The starting design was an 87-residue helical minibinder that lay with its second and third helices against the peptidyl-prolyl cis-trans isomerase FKBP53 of Arabidopsis thaliana. Every structure and outcome described here reflects a prediction of the interface, not a laboratory measurement.

Target sequence: SQVRTYPNGLIVEELSMGKPNGKRADPGKTVSVRYIGKLQKNGKIFDSNIGKSPFKFRLGIGSVIKGWDVGVNGMRVGDKRKLTIPPSMGYGVKGAGGQIPPNSWLTFDVELINVQLEHHHHHH

Starting binder sequence: MAEEKYEEAKEELRERGLDKLEELVESGEYEEQRAQFNFQFVRAINKSFHKLEDEHPDNEELEDKLDDMMDELFRAYRKRLRELKRR

A model of the two together, with the target as the first chain:
Amino acid sequence: SQVRTYPNGLIVEELSMGKPNGKRADPGKTVSVRYIGKLQKNGKIFDSNIGKSPFKFRLGIGSVIKGWDVGVNGMRVGDKRKLTIPPSMGYGVKGAGGQIPPNSWLTFDVELINVQLEHHHHHH
Amino acid sequence: MAEEKYEEAKEELRERGLDKLEELVESGEYEEQRAQFNFQFVRAINKSFHKLEDEHPDNEELEDKLDDMMDELFRAYRKRLRELKRR
């Protein structure tokens, strides 16, 4: 498997590959994922949609944490990645709610479920 | 009709999202909670859209409307954020 390491500590690891010709997640596209998010420190799950509807978001526009915008980019449907996300690309010095402490490193297992095709835009 | 339900869901999400955004900006918490707010906003959109899909399984155009809804709501969010920062 391939592992990419960024200077700020982001690690993107390819866990398994989907179809070689599957639809590709590109910036600006709406994508659907399944995921499990854990605190790196102790492995505690703070969020997951396993067993629930896929999570849909628009890639590359800041609608999710920076680690996702970078780490999901380039996945093809069926791909699974492990993202190790430094606080600077996650929830930073403040953390989030009661489950993500300040300065938390996060891990996510992410599976790309679908990418919306451009011809669905209904231009005239 | 599915389109009427779609517009109702979109307007409800707009109102709730912009109200929460304003609350965070006025309390001085927005920059520190931006990522959590964005994630929760997208989660709310997902919940509403999933409900629409379940209620209208034969509507082939609904998938295209999700992209439109996301775009419209985030444009409104960015516009409101700029207004709030200007005071």
């Amino acid at each position: 498997s391939q592992v990419r390491t960024y200077p700020n500590g982001l690690i993107v690891e390819e866990l398994s590959m989907g179809k070689p010709n599957g639809k590709r997640a590109d910036p600006g596209k709406t994508v659907s994922v399944r995921y499990i998010g854990k605190l790196q420190k102790n492995g505690k799950i703070f969020d997951s949609n396993i067993g629930k509807s896929p999570f849909k978001f628009r890639l590359g526009i800041g609608s999710v944490i920076k680690g996702w915008d970078v780490g999901v980019n380039g996945m093809r449907v069926g791909d699974k990645r492990k993202l190790t996300i430094p606080p600077s690309m996650g929830y930073g010095v403040k953390g989030a709610g009661g489950q993500i402490p300040p300065n938390s490193w996060l891990t996510f297992d992410v599976e790309l479920i679908n990418v919306q095709l451009e011809h669905h835009h209904h231009h005239h | 009709m599915a389109e009427e339900k779609y517009e109702e869901a979109k307007e409800e999400l707009r109102e709730r999202g912009l109200d929460k955004l304003e609350e965070l900006v006025e309390s001085g918490e927005y920059e520190e909670q931006r990522a959590q707010f964005n994630f929760q906003f997208v989660r709310a959109i997902n919940k509403s859209f999933h409900k629409l899909e379940d209620e209208h399984p034969d509507n082939e155009e609904l998938e295209d409307k999700l992209d439109d809804m996301m775009d419209e709501l985030f444009r409104a969010y960015r516009k409101r954020l700029r207004e709030l920062k200007r005071r």

On binder helix 2, Phe39, Val42, Arg43 and Asn46 gathered around the target's Phe55. Asn46 also hydrogen-bonded to the backbone of target Lys56, while binder Glu32, Arg43 and Glu53 formed salt bridges with target Lys94, Asp47 and Lys56, respectively. From helix 3, Leu66 rested on target Lys56, Asp67 hydrogen-bonded to target Thr30, Asp71 paired with target Arg58, and Phe74 leaned on target Ser63. This design served as the current lead at the outset.

In terms of predicted binding, the first design, p.Asn46Asp/p.Glu61Ser, was a step backward from the current lead. Binder Asp46 stayed against target Phe55 but lost the hydrogen bond to the Lys56 backbone, plausibly because a carboxylate lacks the donor group of an amide. Binder position 61 had no lasting contact in either form, and new hydrogen bonds to target Gly90 and Tyr91 did not compensate.

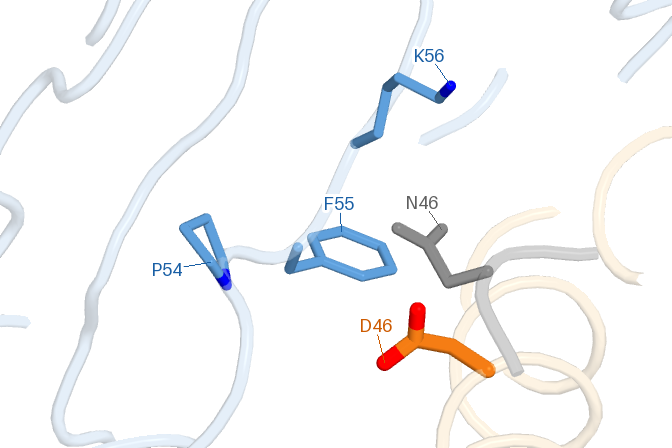
The p.Asn46Asp edit, with the old side chain in gray, the new one in orange, and target Pro54, Phe55 and Lys56 in blue. Throughout, dashed lines are the polar contacts of just the one model drawn; the text counts only contacts that most of the models share.

The p.Phe49Leu/p.Phe74Ala design's engagement with the target was predicted to remain steady. The smaller side chains gave up a glancing contact with target Lys56 and the packing against target Ser63, which suggested that neither ring had contributed much. The current lead was kept.

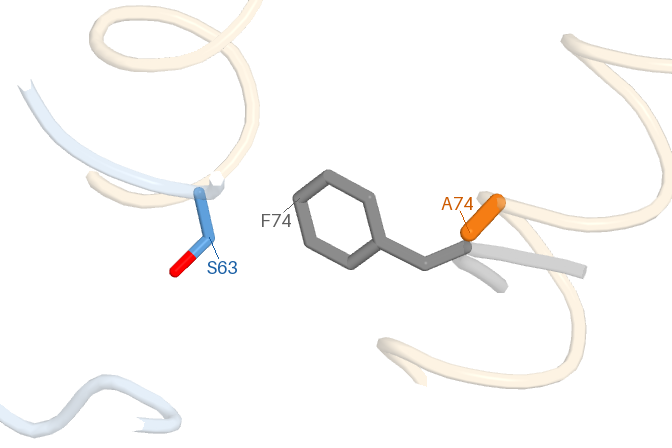
The p.Phe74Ala edit beside target Ser63.

Set against the current lead, p.Glu63His showed about the same modelled binding. Binder Glu63 had hydrogen-bonded through its backbone to target Gln116, whereas His63 only grazed target Lys56. That bond appeared dispensable.

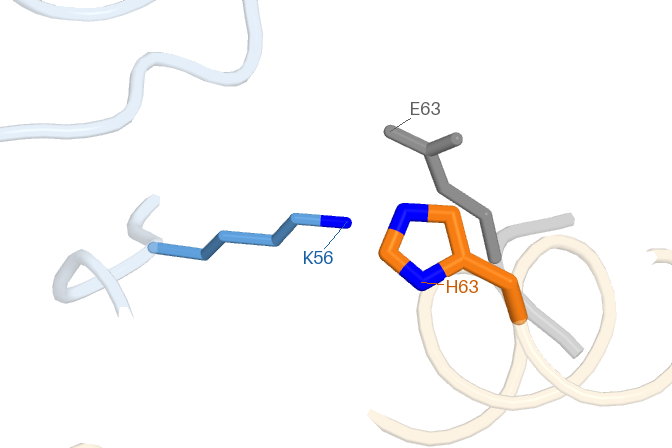
The p.Glu63His edit near target Lys56, with the old binder overlaid on the new pose.

The p.Glu63Asn edit was neutral with respect to predicted affinity. Asparagine likewise traded the bond to target Gln116 for a light brush with Lys56, so the negative charge at this binder position also seemed unnecessary.

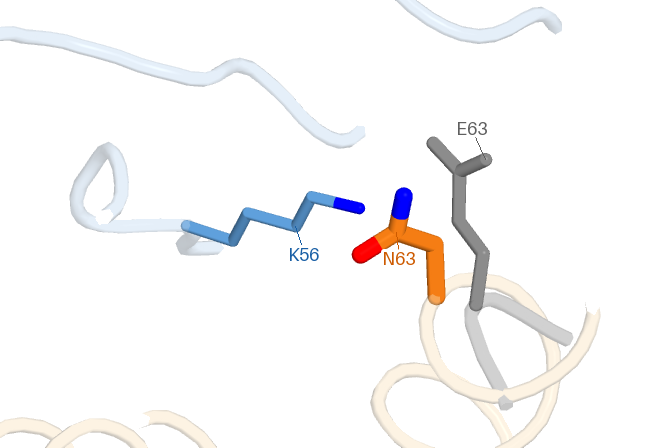
The p.Glu63Asn edit near target Lys56, with the old binder superimposed on the new pose.

For computed binding, p.Glu29Tyr/p.Phe39Ser was a setback. Binder position 29 only skimmed target Lys94 before and after. Ser39 touched target Val64, hydrogen-bonded to Tyr91 and made a backbone-to-backbone bond with Ser63, but the packing against target Phe55 was gone. The new polar contacts may have been a poor exchange for buried nonpolar surface, although the two edits were not tested separately.

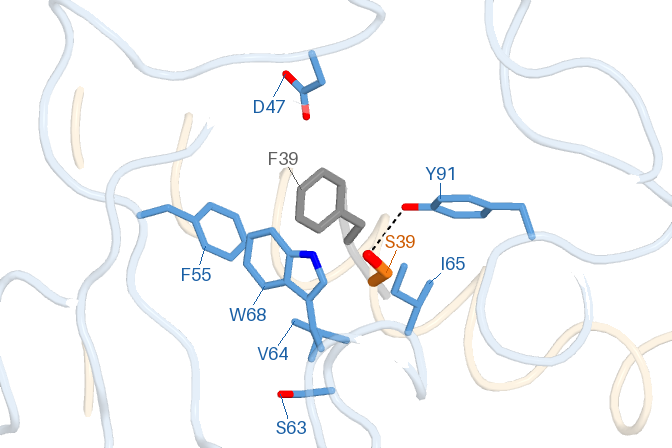
The p.Phe39Ser edit among target residues including Phe55, Ser63, Val64 and Tyr91.

With p.Asp19Glu/p.Glu63Asp, engagement was expected to hold level. Binder position 19, on helix 1, made no stable contact, and Asp63 let go of target Gln116 and lightly touched Lys56. Binder Gln36 and His50 gained hydrogen bonds to the backbones of target Gly90 and Pro54 without evident benefit, and the starting design remained the current lead.

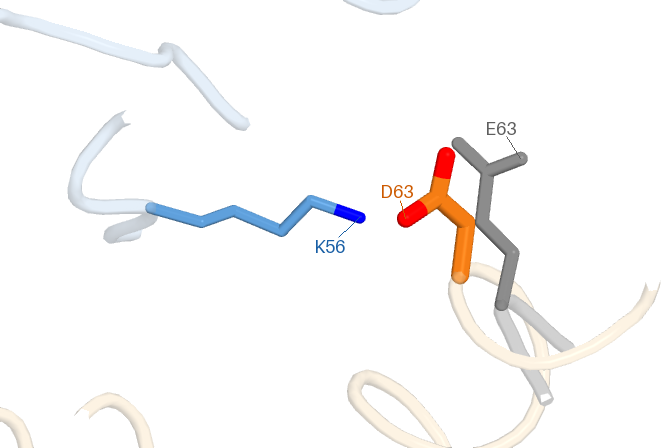
The p.Glu63Asp edit near target Lys56, with the old binder laid over the new pose.

When p.Phe39Met was compared with the current lead, its predicted binding was far superior. Binder Met39 preserved the packing against target Phe55 and also reached Val64. Methionine is nonpolar and flexible, so it probably fitted this hydrophobic patch better than a rigid ring. Serine had touched Val64 too, which suggested that the advantage lay in holding Phe55 and Val64 together. This design became the current lead.

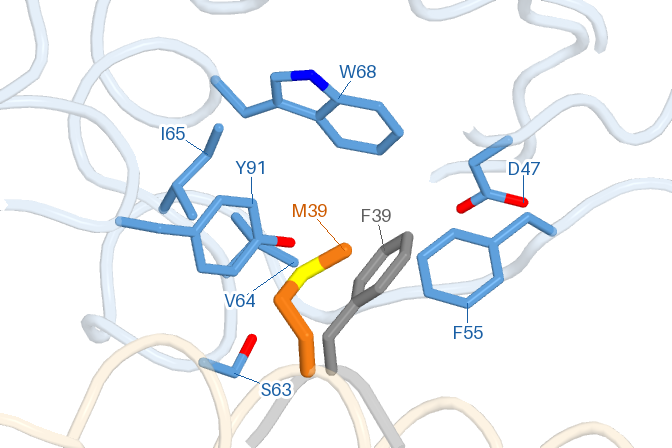
The p.Phe39Met edit among target residues including Phe55, Val64, Ile65 and Trp68.

The p.Leu66Asp edit sharply reduced predicted affinity. Binder Leu66 had lain against target Lys56, but the new design could not be placed reliably, so its contacts were unknown. A lysine has a long hydrocarbon stem beneath its charge, and a neighbor that covers that stem may need to be nonpolar, however attractive an opposite charge looks.

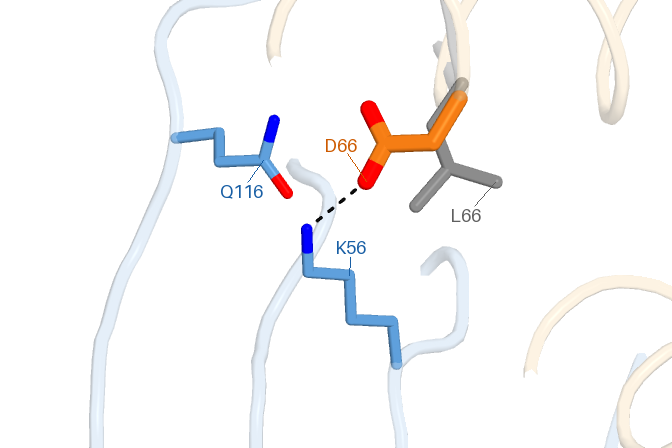
The p.Leu66Asp edit with target Lys56 and Gln116.

In terms of modelled binding, p.Glu32Asp/p.His50Asn was an improvement. Binder Asp32 still touched target Lys94 but lacked the salt bridge in this structure. His50 had rested on target Ser53 and bonded to the Pro54 backbone, whereas Asn50 only brushed target Ser53 and Lys56. A close approach between like charges, binder Arg34 and target Lys66, also disappeared. That relief may have helped, but the contacts did not clearly explain the gain. Both edits were carried forward.

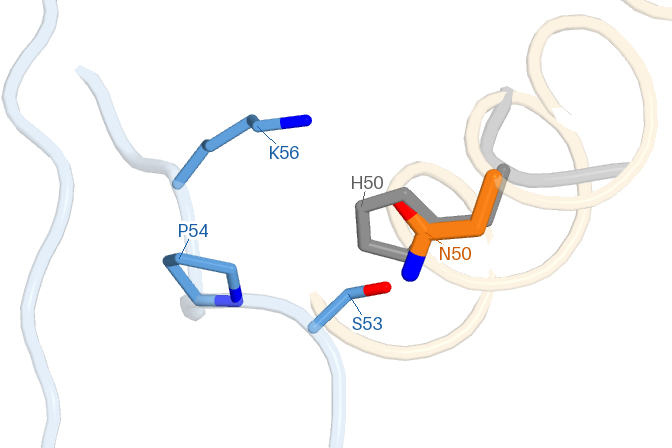
The p.His50Asn edit beside target Ser53, Pro54 and Lys56.

The p.Leu66Phe/p.Phe74Trp design's engagement was predicted to intensify. Binder Phe66 kept the contact with target Lys56 and added Thr30, while Trp74 spread beyond target Ser63 to Ile61 and Gly62. Broader aromatic faces can cover more of a strand or loop, a plausible source of the gain, though neither edit could be credited alone. Both joined Asp32, Met39 and Asn50 in the current lead.

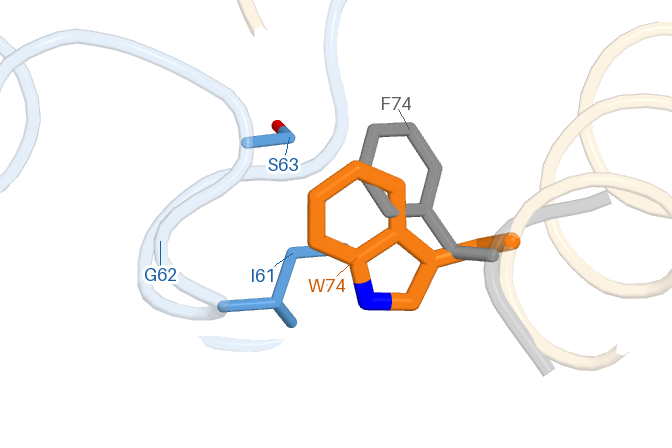
The p.Phe74Trp edit beside target Ile61, Gly62 and Ser63.

Set against this new lead, p.Phe66Tyr/p.Asp67Phe was far inferior in computed binding. Binder Tyr66 retained its packing and added a hydrogen bond to the target's Lys56 backbone. Asp67 had bonded to target Thr30, paired with Arg58 and touched His119, whereas Phe67 merely lay against target Arg58 and Glu118. Losing those polar interactions was a likely cost, although the tyrosine hydroxyl may also have been hard to accommodate.

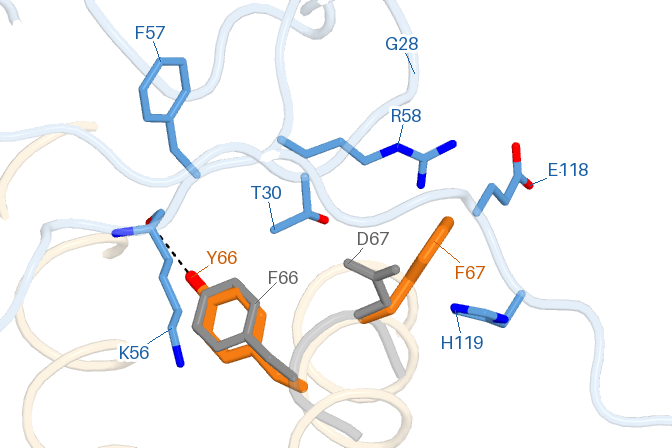
The p.Phe66Tyr/p.Asp67Phe edits with target residues including Thr30, Lys56, Arg58 and Glu118.

The p.Glu63Asp edit, now made alone, left expected affinity about the same. Binder Asp63 kept the backbone bond to target Gln116 and added a salt bridge with Lys56. That lysine already had a partner in binder Glu53, so another may have offered little. The edit was not retained.

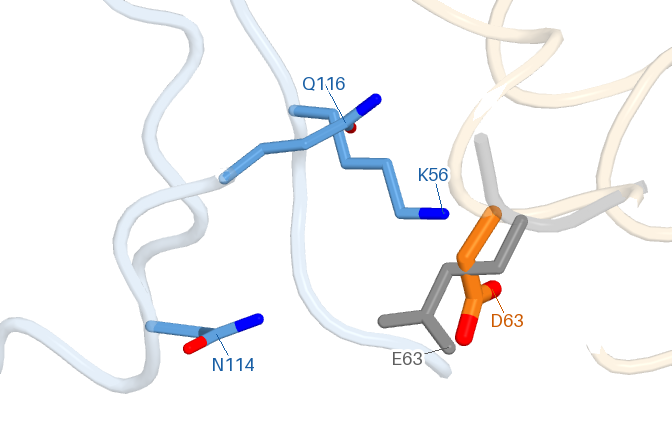
The p.Glu63Asp edit with target Lys56, Asn114 and Gln116.

For predicted binding, p.Gln36His/p.Asp67Leu was a step backward. Binder His36 touched target Tyr91 as well as Ala96 but lost glutamine's hydrogen bond to the Gly97 backbone. Leu67 lay against target Thr30, Gln116 and His119, without aspartate's bond to Thr30 or its salt bridge with Arg58. A new hydrogen bond from binder Glu63 to target Gln116 did not rescue the design. Suspicion again fell on the loss of Asp67, though again it had not been replaced alone.

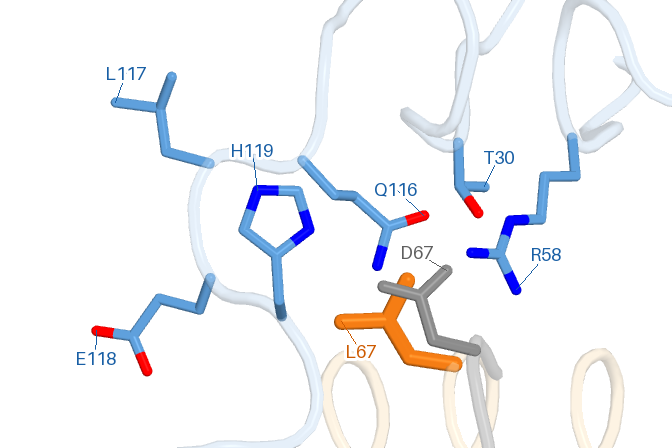
The p.Asp67Leu edit with target residues including Thr30, Arg58, Gln116 and His119.

The modelled engagement of p.Gln36Glu/p.Val42Thr remained steady. Binder Glu36 kept the contacts with target Ala96 and Gly97 and added Tyr91. Thr42 stayed on target Phe55 but exchanged valine's packing against Phe57 and Ser63 for a hydrogen bond to the Ser63 backbone. Elsewhere, binder Asp67 gained a backbone bond to target Arg58, and Trp74 slipped off target Gly62. Threonine's valine-like shape may have made it tolerable, but the current lead stood.

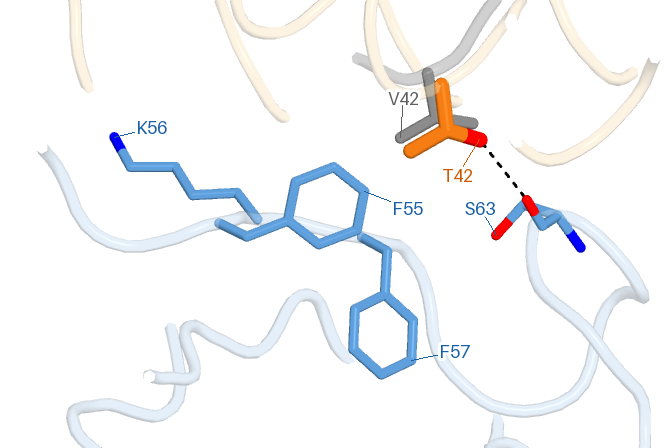
The p.Val42Thr edit with target Phe55, Lys56, Phe57 and Ser63.

Compared with the current lead, p.Asn46Asp/p.Arg75Leu was predicted to bind far more weakly. The contacts did not explain this: binder Asp46 retained the packing on target Phe55 and Lys56, and even the backbone hydrogen bond, while position 75 had no persistent contact either way. The cost of partly burying a charge would fit both designs containing Asp46 better than a lost bond would, although an indirect effect of Leu75 could not be excluded.

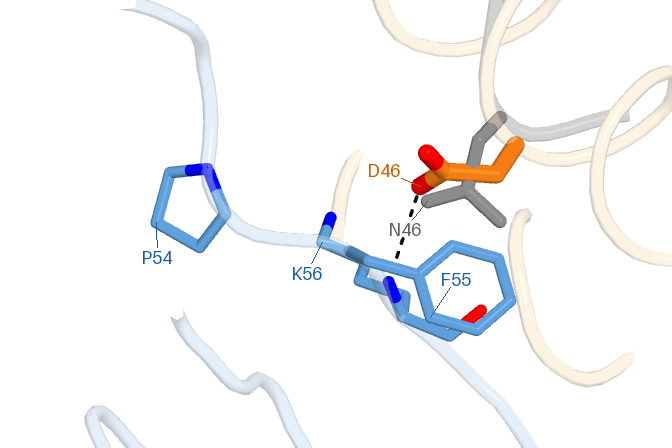
The p.Asn46Asp edit beside target Pro54, Phe55 and Lys56.

The p.Lys5Glu/p.Gln36Glu edits were neutral for computed affinity. The charge reversal on binder helix 1 involved no stable target contact. Glu36, much like glutamine in shape, again preserved the contacts with target Ala96 and Gly97 while reaching Tyr91.

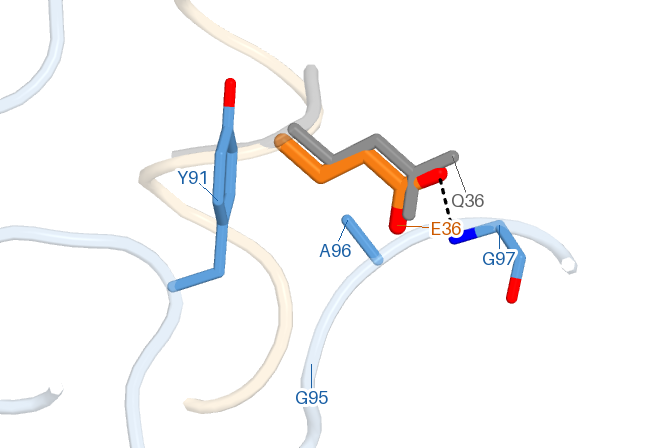
The p.Gln36Glu edit with target Tyr91, Gly95, Ala96 and Gly97.

In terms of predicted binding, p.Asn46Gln/p.Phe66Leu was a large step backward. No reliable pose emerged to show what became of the contacts with target Thr30, Phe55 and Lys56. Leucine had been accommodated at binder position 66 in earlier leads, so glutamine was the likelier culprit, its extra methylene perhaps pushing the amide out of register with the target backbone. The paired edits left this unproven.

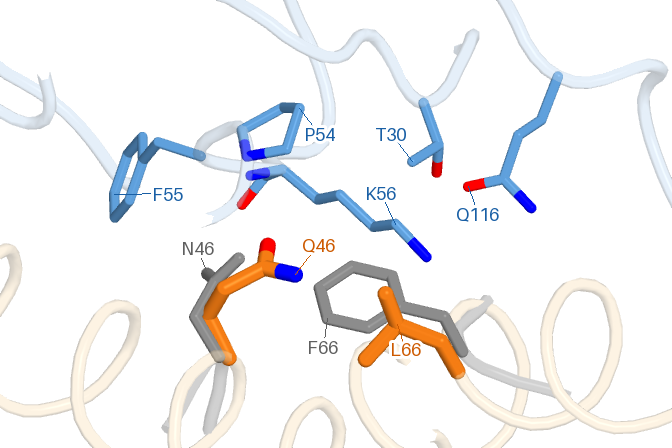
The p.Asn46Gln/p.Phe66Leu design laid onto the earlier design's pose, with target Thr30, Pro54, Phe55, Lys56 and Gln116.

The p.Glu53Lys/p.Asp68Asn design's engagement was expected to stay much the same. Binder Lys53 replaced a salt bridge to target Lys56 with a nearby like charge, but binder Glu63 took up the pairing, which may have cushioned the change. Asn68 lost only faint contacts with target His120 and His122. Neither edit was kept.

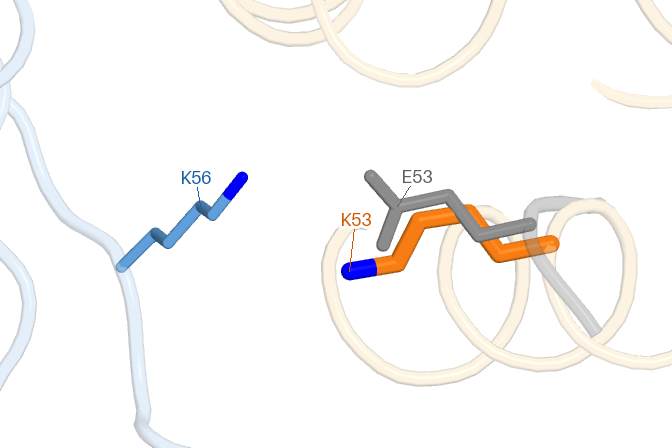
The p.Glu53Lys edit beside target Lys56.

Set against the current lead, p.Gln36Glu alone was indistinguishable in modelled binding. Binder Glu36 once more held target Ala96 and the Gly97 backbone and added Tyr91. With no accompanying edit to mask an effect, the extra contact and charge appeared to bring no net benefit.

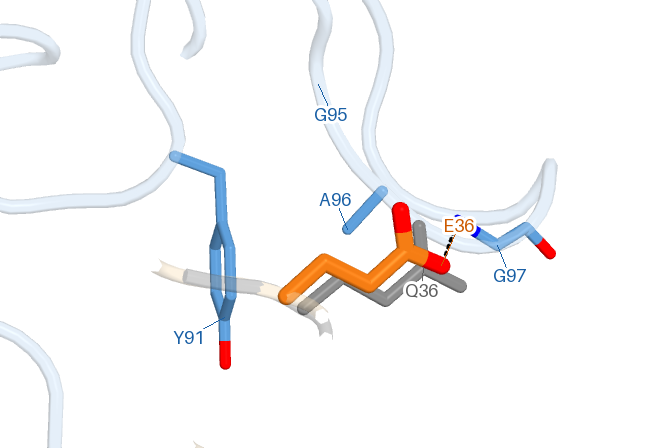
The p.Gln36Glu edit near target Tyr91, Gly95, Ala96 and Gly97.

The best design overall was therefore p.Glu32Asp/p.Phe39Met/p.His50Asn/p.Leu66Phe/p.Phe74Trp. It was predicted to bind far better than the starting design, with a confidently modelled interface in which binder Asp32 did form a salt bridge with target Lys94.

Final binder sequence: MAEEKYEEAKEELRERGLDKLEELVESGEYEDQRAQFNMQFVRAINKSFNKLEDEHPDNEELEDKFDDMMDELWRAYRKRLRELKRR

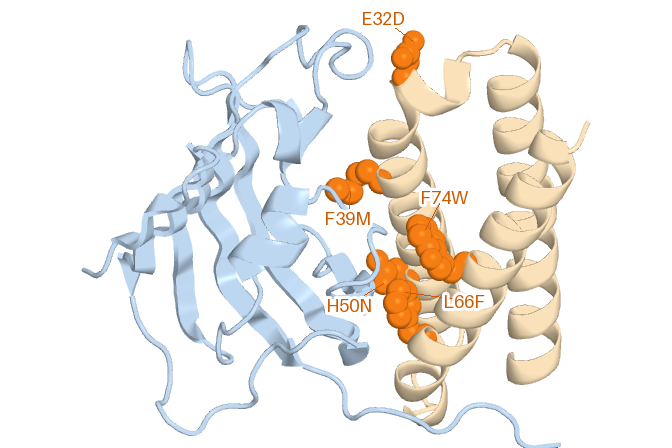
The whole final complex, with the target in pale blue, the binder in pale orange, and the side chains that differ from the start as orange spheres.

Taken together, the predictions favored a binder that covered the target's Phe55 and Val64 with a flexible nonpolar side chain, Met39 being the only gain traced to a single edit. Nearby, they favored a short neutral amide, Asn46, bonded to the target's Lys56 backbone, and a compact side chain such as valine at binder position 42. On helix 3, they favored the aromatic pair of Phe66, over target Thr30 and Lys56, and Trp74, over the target loop from Ile61 to Ser63, with Asp67 kept as a polar partner for target Thr30 and Arg58. Asp32 and Asn50 were favored as a pair for unclear reasons, and the salt bridges from binder Arg43 and Asp71 persisted but were never tested.

The predictions argued against aspartate at binder position 66 and, on the less direct evidence of paired edits, against serine at 39, aspartate or glutamine at 46, and hydrophobic residues at 67. Contacts with the target's terminal histidines deserved little reliance, since that stretch looks like a purification tag. Changing the charge at binder positions 36, 53 and 63 made little difference, and the predictions instead favored well-fitted nonpolar packing with Asn46 and Asp67 left in place.